Interviewer: The target is a bacterial polyketide synthase dehydratase domain-containing protein: MLFHGPRFHAIHSIEGASAEGIRATLTGARELGWPGEAQRTDPAIVDGALQLALLWTRERLGQASLLMAIAAFDWQASGPVEGPVRAVVQGREADSAHAVCDVWLEDARGAIVGALRGVETIVRPAEVRAPHLVETGPAS

The starting nanobody, numbered sequentially, is: EVQLVESGGGLVQAGGSLRLFCAASGFTFRINAMAWLRQAPGKRREWVALIFPLGQTYYADSVKDRFTISRDNAKNTVSLQMNSLKPEDTAIYFCARYLRYRIWLWGQGTQVTVSS

Folding the sequences together gives this model.
């Protein structure tokens, strides 16, 4: 289960935010009372991490943004996590329309629970136009 | 190995409908934006429809309200429902995936020909 509306608040608190990133605390799916299906990840933590990436992008670029891609998604725990999760958004790049960041996740004991690496976002198009195609080629 | 295989193209009369399919493999489909592009003879490749990982969609003005892009993350497929087809929709249609840094990759394409 990837996402829920604003009524499911995985972001517990934001301890810092700047052009370089965000430090925050997330709450997991079990503590939020999300449905208890067998999951290989914690969907609330993943949703919270994505929300933080979009929040950082919005603050960095001054506009609402959309998720384009994640280069790598690492999950080290065996499912949903117990207790608070420390999240760090590290900004890597940004220009007027596009941003890249990483989101690093640790449980309350300091153990790595996962990471979203190379999270790419773009500003929300006001009117739909051709996407920027910088380099293109056949898939292979 | 990344593969994008388009299908569903063909010859159709103006006003008709056609549904294109794209089978994707070799990458984590559900976390990548996907698109349909097209290239008519003698013209540059243009985007047609875009679908983001979280489900938001965008369309070129020329196809808005006639075409619908959708994705099925369980089957790793992207579809394009094309209604009210016009001769100017004649083109090779390509399924594309977002790679990174505004670079897109596309498949071999499927021909759509709309006759009057």
């Amino acid at each position: 289960m990837l996402f829920h509306g604003p009524r499911f608040h995985a972001i517990h608190s934001i301890e810092g935010a700047s052009a370089e990133g965000i430090r925050a605390t997330l709450t997991g799916a079990r503590e939020l009372g999300w449905p208890g299906e067998a999951q290989r990840t914690d969907p609330a933590i993943v949703d919270g991490a994505l929300q933080l990436a979009l929040l950082w992008t919005r603050e960095r670029l001054g506009q609402a943004s959309l998720l384009m891609a994640i280069a790598a998604f690492d999950w080290q725990a065996s499912g949903p996590v117990e207790g608070p999760v420390r999240a760090v958004v590290q900004g890597r790049e940004a220009d007027s329309a596009h941003a890249v960041c990483d989101v690093w996740l640790e449980d309350a004991r300091g153990a790595i629970v996962g990471a979203l690496r190379g999270v790419e976002t773009i500003v929300r198009p006001a009117e739909v136009r051709a996407p920027h195609l910088v380099e293109t080629g056949p898939a292979s | 190995e990344v593969q994008l295989v388009e299908s569903g193209g063909g010859l159709v009369q103006a006003g008709g409908s056609l549904r294109l399919f794209c089978a994707a493999s070799g990458f984590t489909f559900r976390i990548n934006a996907m698109a349909w592009l097209r290239q008519a003879p003698g013209k540059r490749r243009e985007w047609v429809a875009l679908i983001f990982p979280l489900g938001q969609t965008y369309y070129a003005d020329s196809v808005k309200d006639r075409f619908t892009i959708s994705r099925d993350n369980a089957k790793n497929t992207v579809s394009l429902q094309m209604n009210s087809l016009k001769p100017e929709d004649t083109a090779i249609y390509f399924c594309a995936r977002y790679l990174r840094y505004r670079i897109w990759l596309w498949g071999q394409g499927t021909q759509v020909t709309v006759s009057s």

Designer: Every structure and binding change here comes from computation, not measurement.

Interviewer: Is binding predicted to survive F52Y/Y98G/R102K intact?

Designer: No, it weakens sharply, leaving no reliable pose. In the starting design, our reference, CDR2's Phe52 rests on target Leu66, Met68 and Ile122. In CDR3, Tyr98 hydrogen-bonds to target Glu120, and Arg102 forms a salt bridge with target Asp95. Glycine removes a whole side chain, but no single mutation can be blamed.

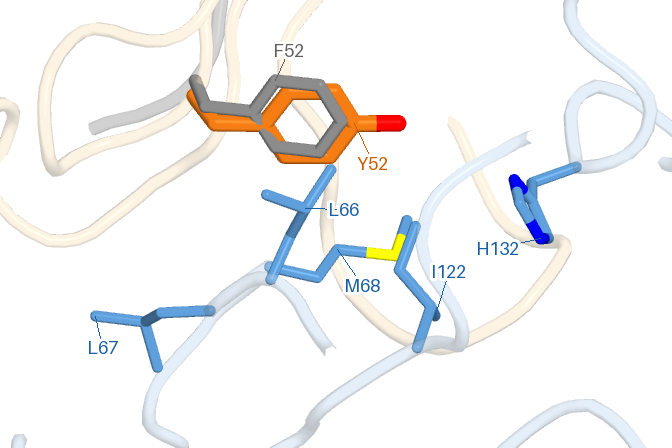
F52Y with target Leu66, Met68 and Ile122, showing the old side chain in gray, the new in orange and target residues in blue. Only one of the repeated predictions is pictured each time, with dashes for its possible hydrogen bonds; the description keeps to bonds found in a majority of the models.

Interviewer: Is N32Y/P53Y/Y101W likely to make the binder stickier?

Designer: No, likely far less sticky, with no dependable pose. CDR1's Asn32 only grazes the target, CDR2's Pro53 lies against target Leu67 and Met68, and CDR3's Tyr101 against target His98. All three grow, so crowding is plausible.

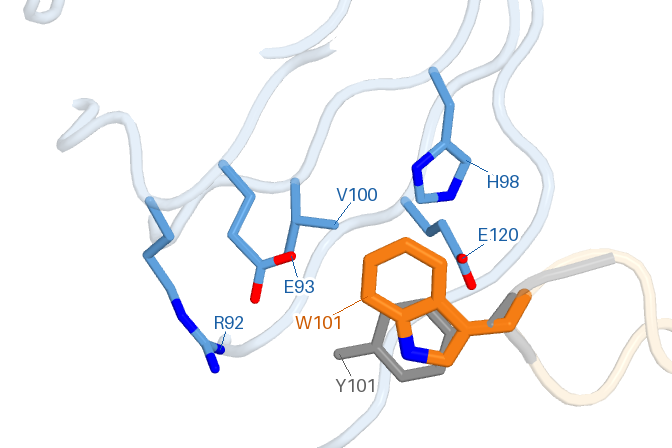
Y101W with target His98, Val100 and Glu120.

Interviewer: What is the expected affinity change for F52R alone?

Designer: A large decrease, and the binder finds no convincing placement. The reference's phenyl ring covers target Leu66, Met68 and Ile122, a greasy patch that probably cannot accommodate arginine's charge.

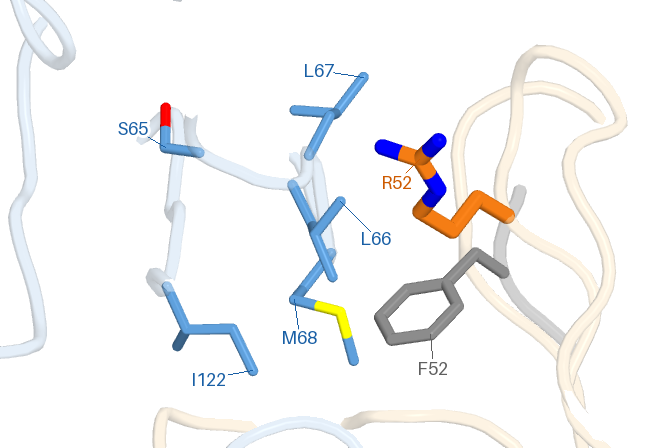
F52R with target Leu66, Met68 and Ile122.

Interviewer: Would F52I/L54E/R102Q be a stronger or weaker candidate?

Designer: Much weaker, the prediction suggests, with no trustworthy pose. It removes the binder's Phe52 ring, puts a charge where CDR2's Leu54 meets target Phe3 and Leu67, and neutralizes the partner of target Asp95. Any of these could contribute.

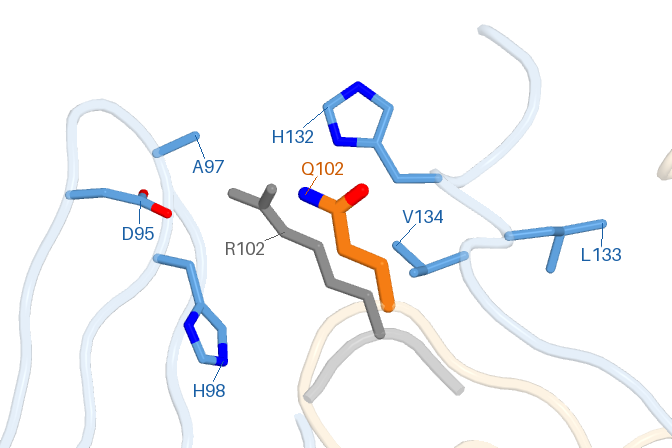
R102Q, overlaid on the reference pose, with target Asp95, His98 and Val134.

Interviewer: Does modelled binding survive P53L?

Designer: Yes, and it improves, so this becomes the reference. Proline touches target Leu67 and Met68; leucine extends along that strand to Ala69 and Ile70. Its backbone also hydrogen-bonds to that of Leu67. Proline has no amide hydrogen to donate, so both backbone and side chain probably help.

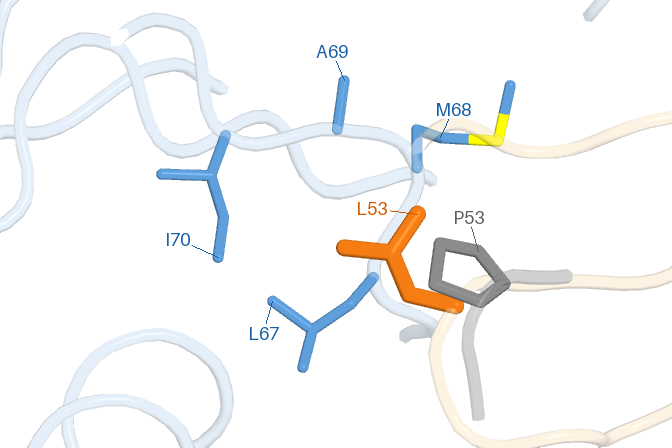
P53L with target Leu67 through Ile70.

Interviewer: Is Y98F likely to add stickiness?

Designer: No, it is likely less sticky. This CDR3 ring still sits against target Met68, Ala69 and Glu120, but loses its hydrogen bond to Glu120. The hydroxyl seems to matter, even though binder Tyr101 picks up contact with target His98.

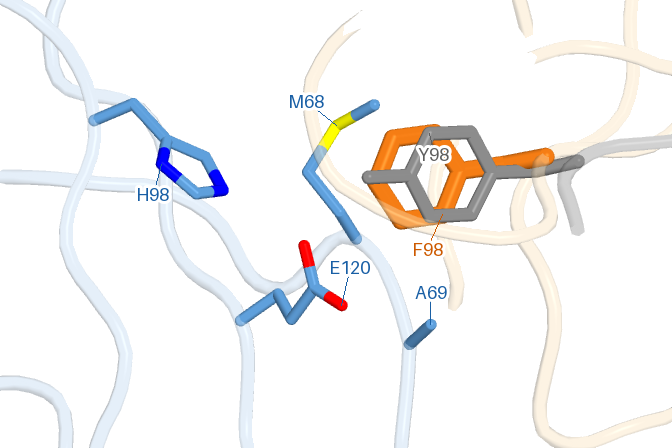
Y98F with target Met68, Ala69 and Glu120.

Interviewer: What affinity change is expected from L53T?

Designer: A steep decrease, without a credible pose. Threonine can still donate a backbone hydrogen bond, so that ability alone seems insufficient. Being shorter, more polar and branched near the backbone, it probably cannot reproduce leucine's fit along target Leu67 to Ile70.

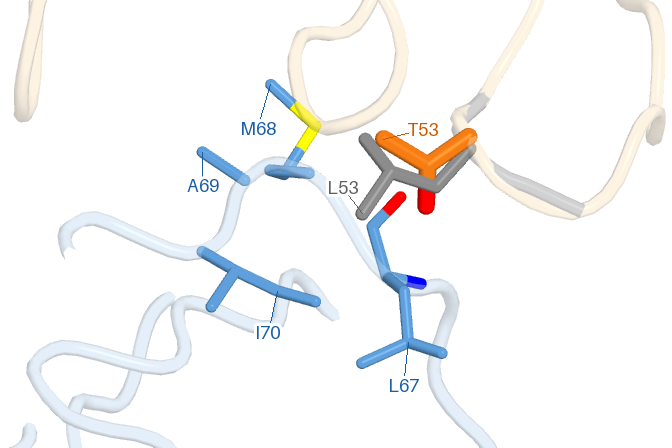
L53T, overlaid on the reference pose, with target Leu67 through Ile70.

Interviewer: Would R100K make a stronger or weaker candidate?

Designer: Neither; the predictions are about equal, and the reference stays. Either side chain at this CDR3 position only brushes target Glu120, so exchanging one positive charge for another apparently changes little.

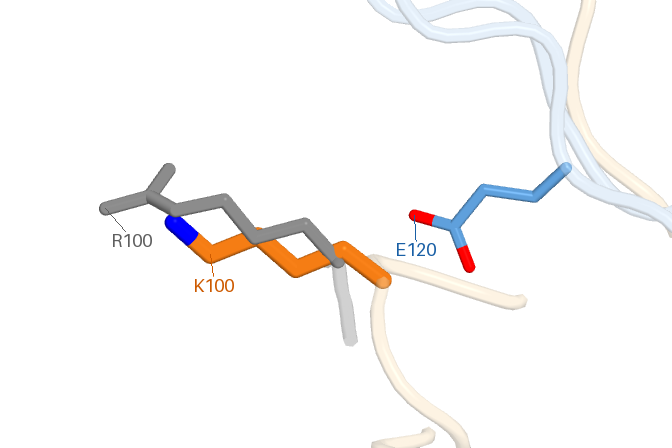
R100K with target Glu120.

Interviewer: Is binding predicted to withstand L54R?

Designer: No, it falls steeply, and the pose becomes uncertain. Binder Leu54 leans on target Leu67, and arginine probably suits that nonpolar contact poorly. This fits the earlier variant carrying glutamate here, although that one has other mutations too.

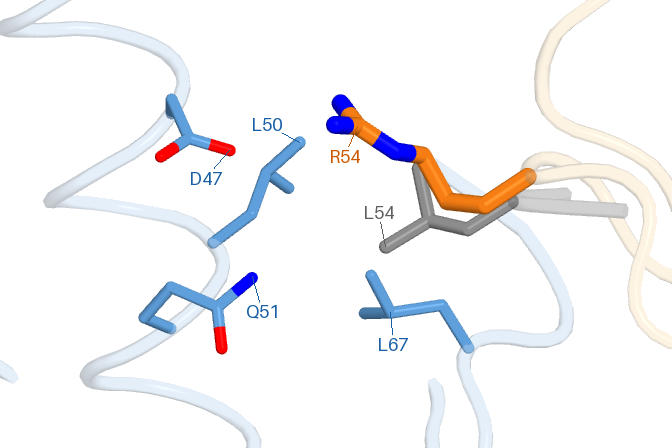
L54R, overlaid on the reference pose, with target Leu50, Gln51 and Leu67.

Interviewer: Is Y59T/R102Q/I103M likely to make it stickier?

Designer: No, likely unchanged, so we keep the reference. CDR2 position 59 makes no lasting contact either way, and CDR3 position 103 loses only a faint touch on target Val134. Gln102 stays against target His98 but gives up the salt bridge to Asp95, while binder Tyr58 gains contact with target Ala126. That bridge looks dispensable, unless the other changes compensate.

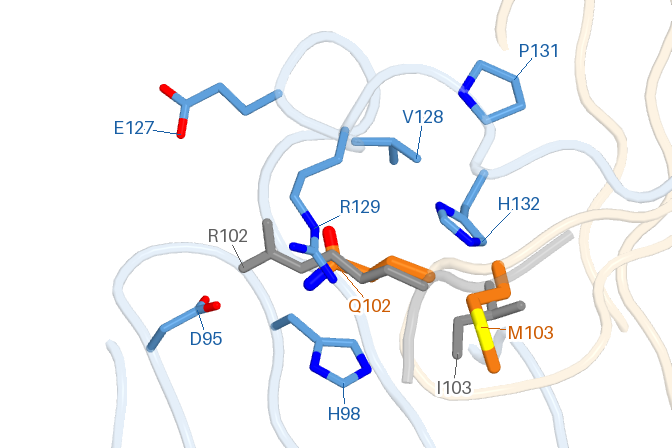
R102Q/I103M with target Asp95, His98 and Val128.

Interviewer: What is the expected affinity change for Y58P?

Designer: A decrease. CDR2's Tyr58 rests on Pro125 in a target helix. Proline loses that contact, and binder Phe52 also comes away from Pro125. Its backbone constraint may disturb this side of CDR2.

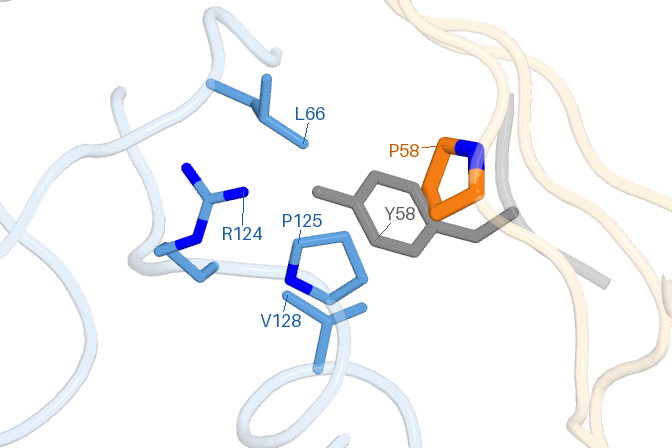
Y58P with target Arg124, Pro125 and Val128.

Interviewer: Would I31Q be a stronger or weaker candidate?

Designer: Stronger, by the prediction, and it becomes the reference. Going into this trial, CDR1's Ile31 only skims target Met68 to Ile70. Glutamine settles against Ile70, restores a backbone-to-backbone hydrogen bond seen in the starting design, and bonds to Ile70's backbone through its side chain too. An amide seems well suited to a strand's exposed edge.

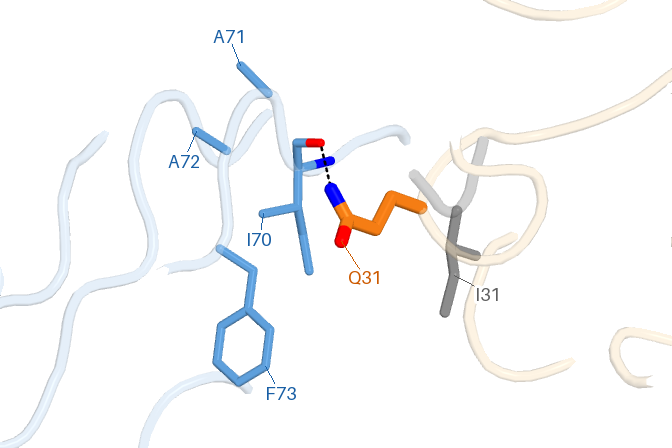
I31Q with target Ile70 through Phe73.

Interviewer: Does predicted binding come through L53E intact?

Designer: No, it drops heavily, with no pose to rely on. Glutamate puts a negative charge where binder Leu53 lies along target Leu67 to Ile70. Stripping water from a carboxylate against those nonpolar residues is probably costly.

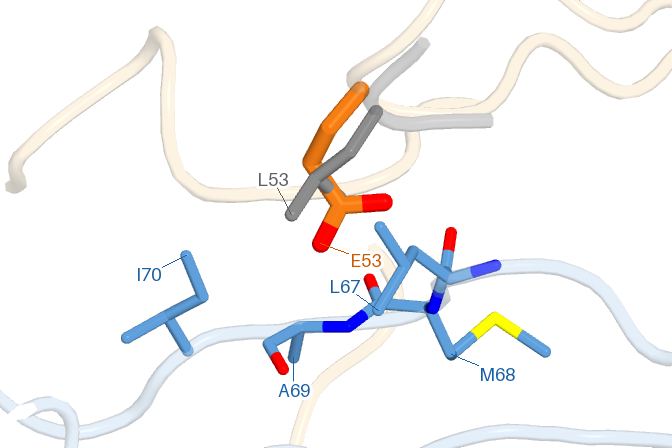
L53E, overlaid on the reference pose, with target Leu67 through Ile70.

Interviewer: Is L53P likely to make the binder stickier?

Designer: No, likely far less sticky. Restoring proline keeps contact with target Leu67 and Met68 but loses Ala69, Ile70 and the backbone hydrogen bond. Binder Phe52 also leaves target Ile122 and Pro125, while framework Trp47 picks up target Ala130. Leucine apparently helps seat its neighbor as well.

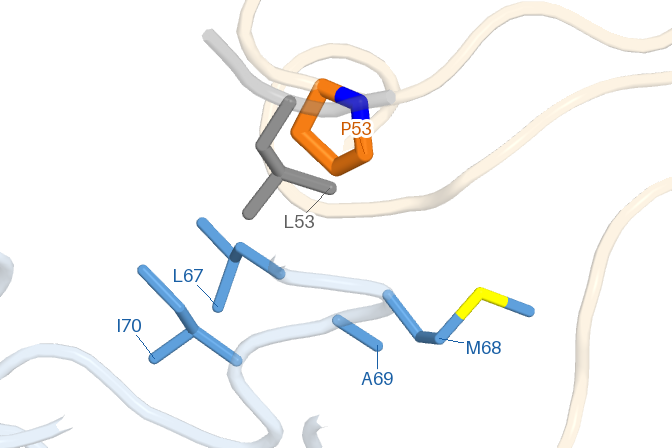
L53P with target Leu67 through Ile70.

Interviewer: What affinity change do you expect from Y58D?

Designer: An increase, making this the reference. Aspartate keeps tyrosine's contact with target Pro125 and adds a salt bridge to Arg129. Binder Trp47 now also rests on Arg129 and hydrogen-bonds to its backbone. Elsewhere, binder Tyr101 switches its hydrogen bond from target Glu93 to Asp95, and Phe52 loses target Ile122. The charge pairing probably drives the gain; with the proline result, it suggests this position needs to engage the helix but needs no aromatic ring.

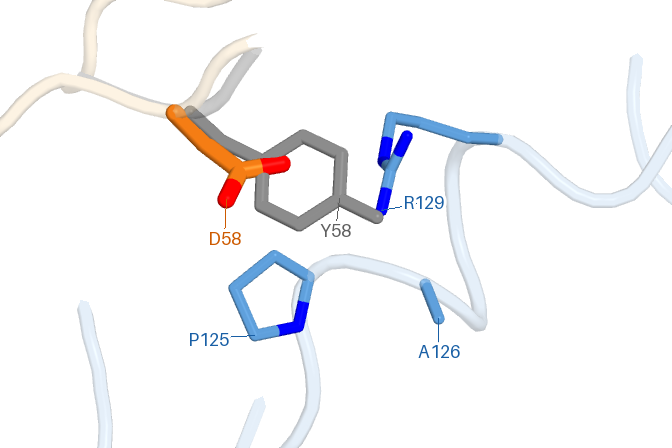
Y58D with target Pro125, Ala126 and Arg129.

Interviewer: Would F29S be a stronger or weaker candidate?

Designer: Much weaker, as modelled, though neither residue at this CDR1 position holds a steady target contact. Binder Gln31 loses its packing and side-chain hydrogen bond with target Ile70, and Trp47 its bond to target Arg129, while Trp104 gains one to target Thr136. Phe29 may support CDR1 from within, holding Gln31 in place.

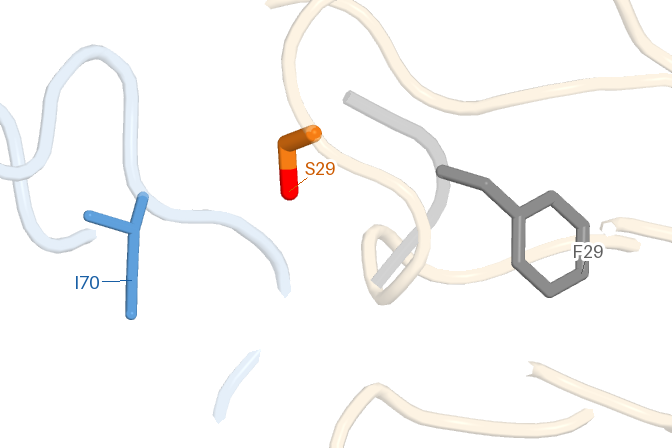
F29S with target Ile70.

Interviewer: Is binding predicted to survive N32F/Y101F/W104D?

Designer: Yes, and it improves, giving a new reference with a shifted pose. CDR1's Phe32, like the asparagine, only grazes the target. In CDR3, Phe101 gives up tyrosine's hydrogen bonds to target Asp95 and Glu120 and nestles among Met68, His98, Val100, Glu120 and Thr121. Asp104 loses tryptophan's contacts with target Met68, Val128 and Glu135.

Binder Tyr98 now leaves target Ala69, meets Val128 and hydrogen-bonds to its backbone, and Leu99 reaches target Ala71. Binder Asp58 leaves target Pro125, and Trp47 loses its hydrogen bond to Arg129. Removing a bulky ring and a hydroxyl may let CDR3 settle differently, but this trial cannot apportion the credit.

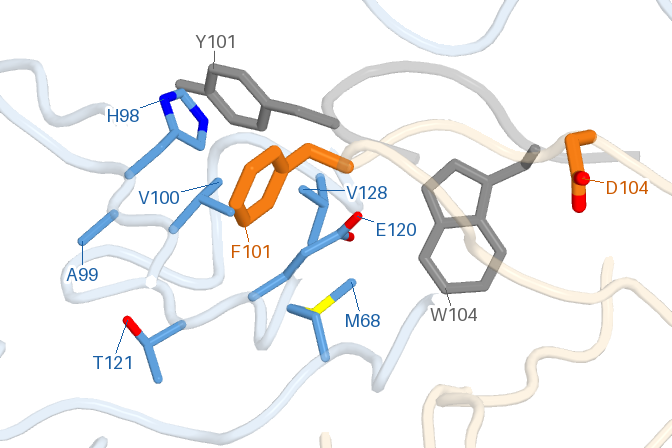
Y101F/W104D with target Met68, His98, Val100, Glu120, Thr121 and Val128.

Interviewer: Is L99R likely to make it stickier?

Designer: No, likely about the same, so the reference stays. CDR3's Leu99 touches target Ala71, whereas arginine merely brushes target Glu120 without forming a salt bridge. The Ala71 contact seems to contribute little.

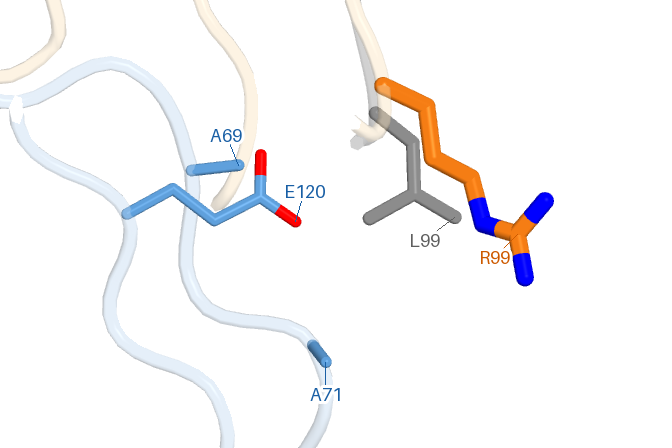
L99R with target Ala69, Ala71 and Glu120.

Interviewer: Which design comes out best overall?

Designer: The one carrying I31Q/N32F/P53L/Y58D/Y101F/W104D, predicted to bind far better than the start, with a confidently modelled interface: EVQLVESGGGLVQAGGSLRLFCAASGFTFRQFAMAWLRQAPGKRREWVALIFLLGQTDYADSVKDRFTISRDNAKNTVSLQMNSLKPEDTAIYFCARYLRFRIDLWGQGTQVTVSS

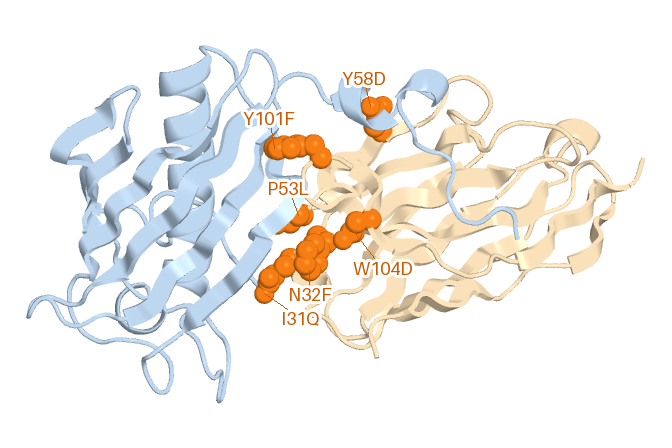
The whole final complex, with the target pale blue, the binder pale orange and side chains that differ from the start as orange spheres.

Interviewer: What does this target want from a binder?

Designer: The predictions favor a binder that follows the target strand from Leu66 to Ile70, pairing backbones through Gln31, Ala33 and Leu53. Binder position 31 benefits from an amide that reaches the strand's backbone. CDR2 does best with nonpolar side chains over it: Phe52, Leu53 and Leu54.

Toward the target's helical region, they favor an acid at binder position 58 facing target Arg129, and a tyrosine at 98, whose hydroxyl finally bonds to target Val128. Binder Phe101 fits between target Met68, His98 and Val100, though its benefit appears only alongside N32F/W104D. Binder positions 99 and 100 tolerate the swaps tried, as do 59, 102 and 103 together.

They disfavor charges at binder positions 52 to 54, threonine or proline at 53, proline at 58, and dropping Tyr98's hydroxyl. They also favor keeping Phe29, which seems to support the interface without touching the target.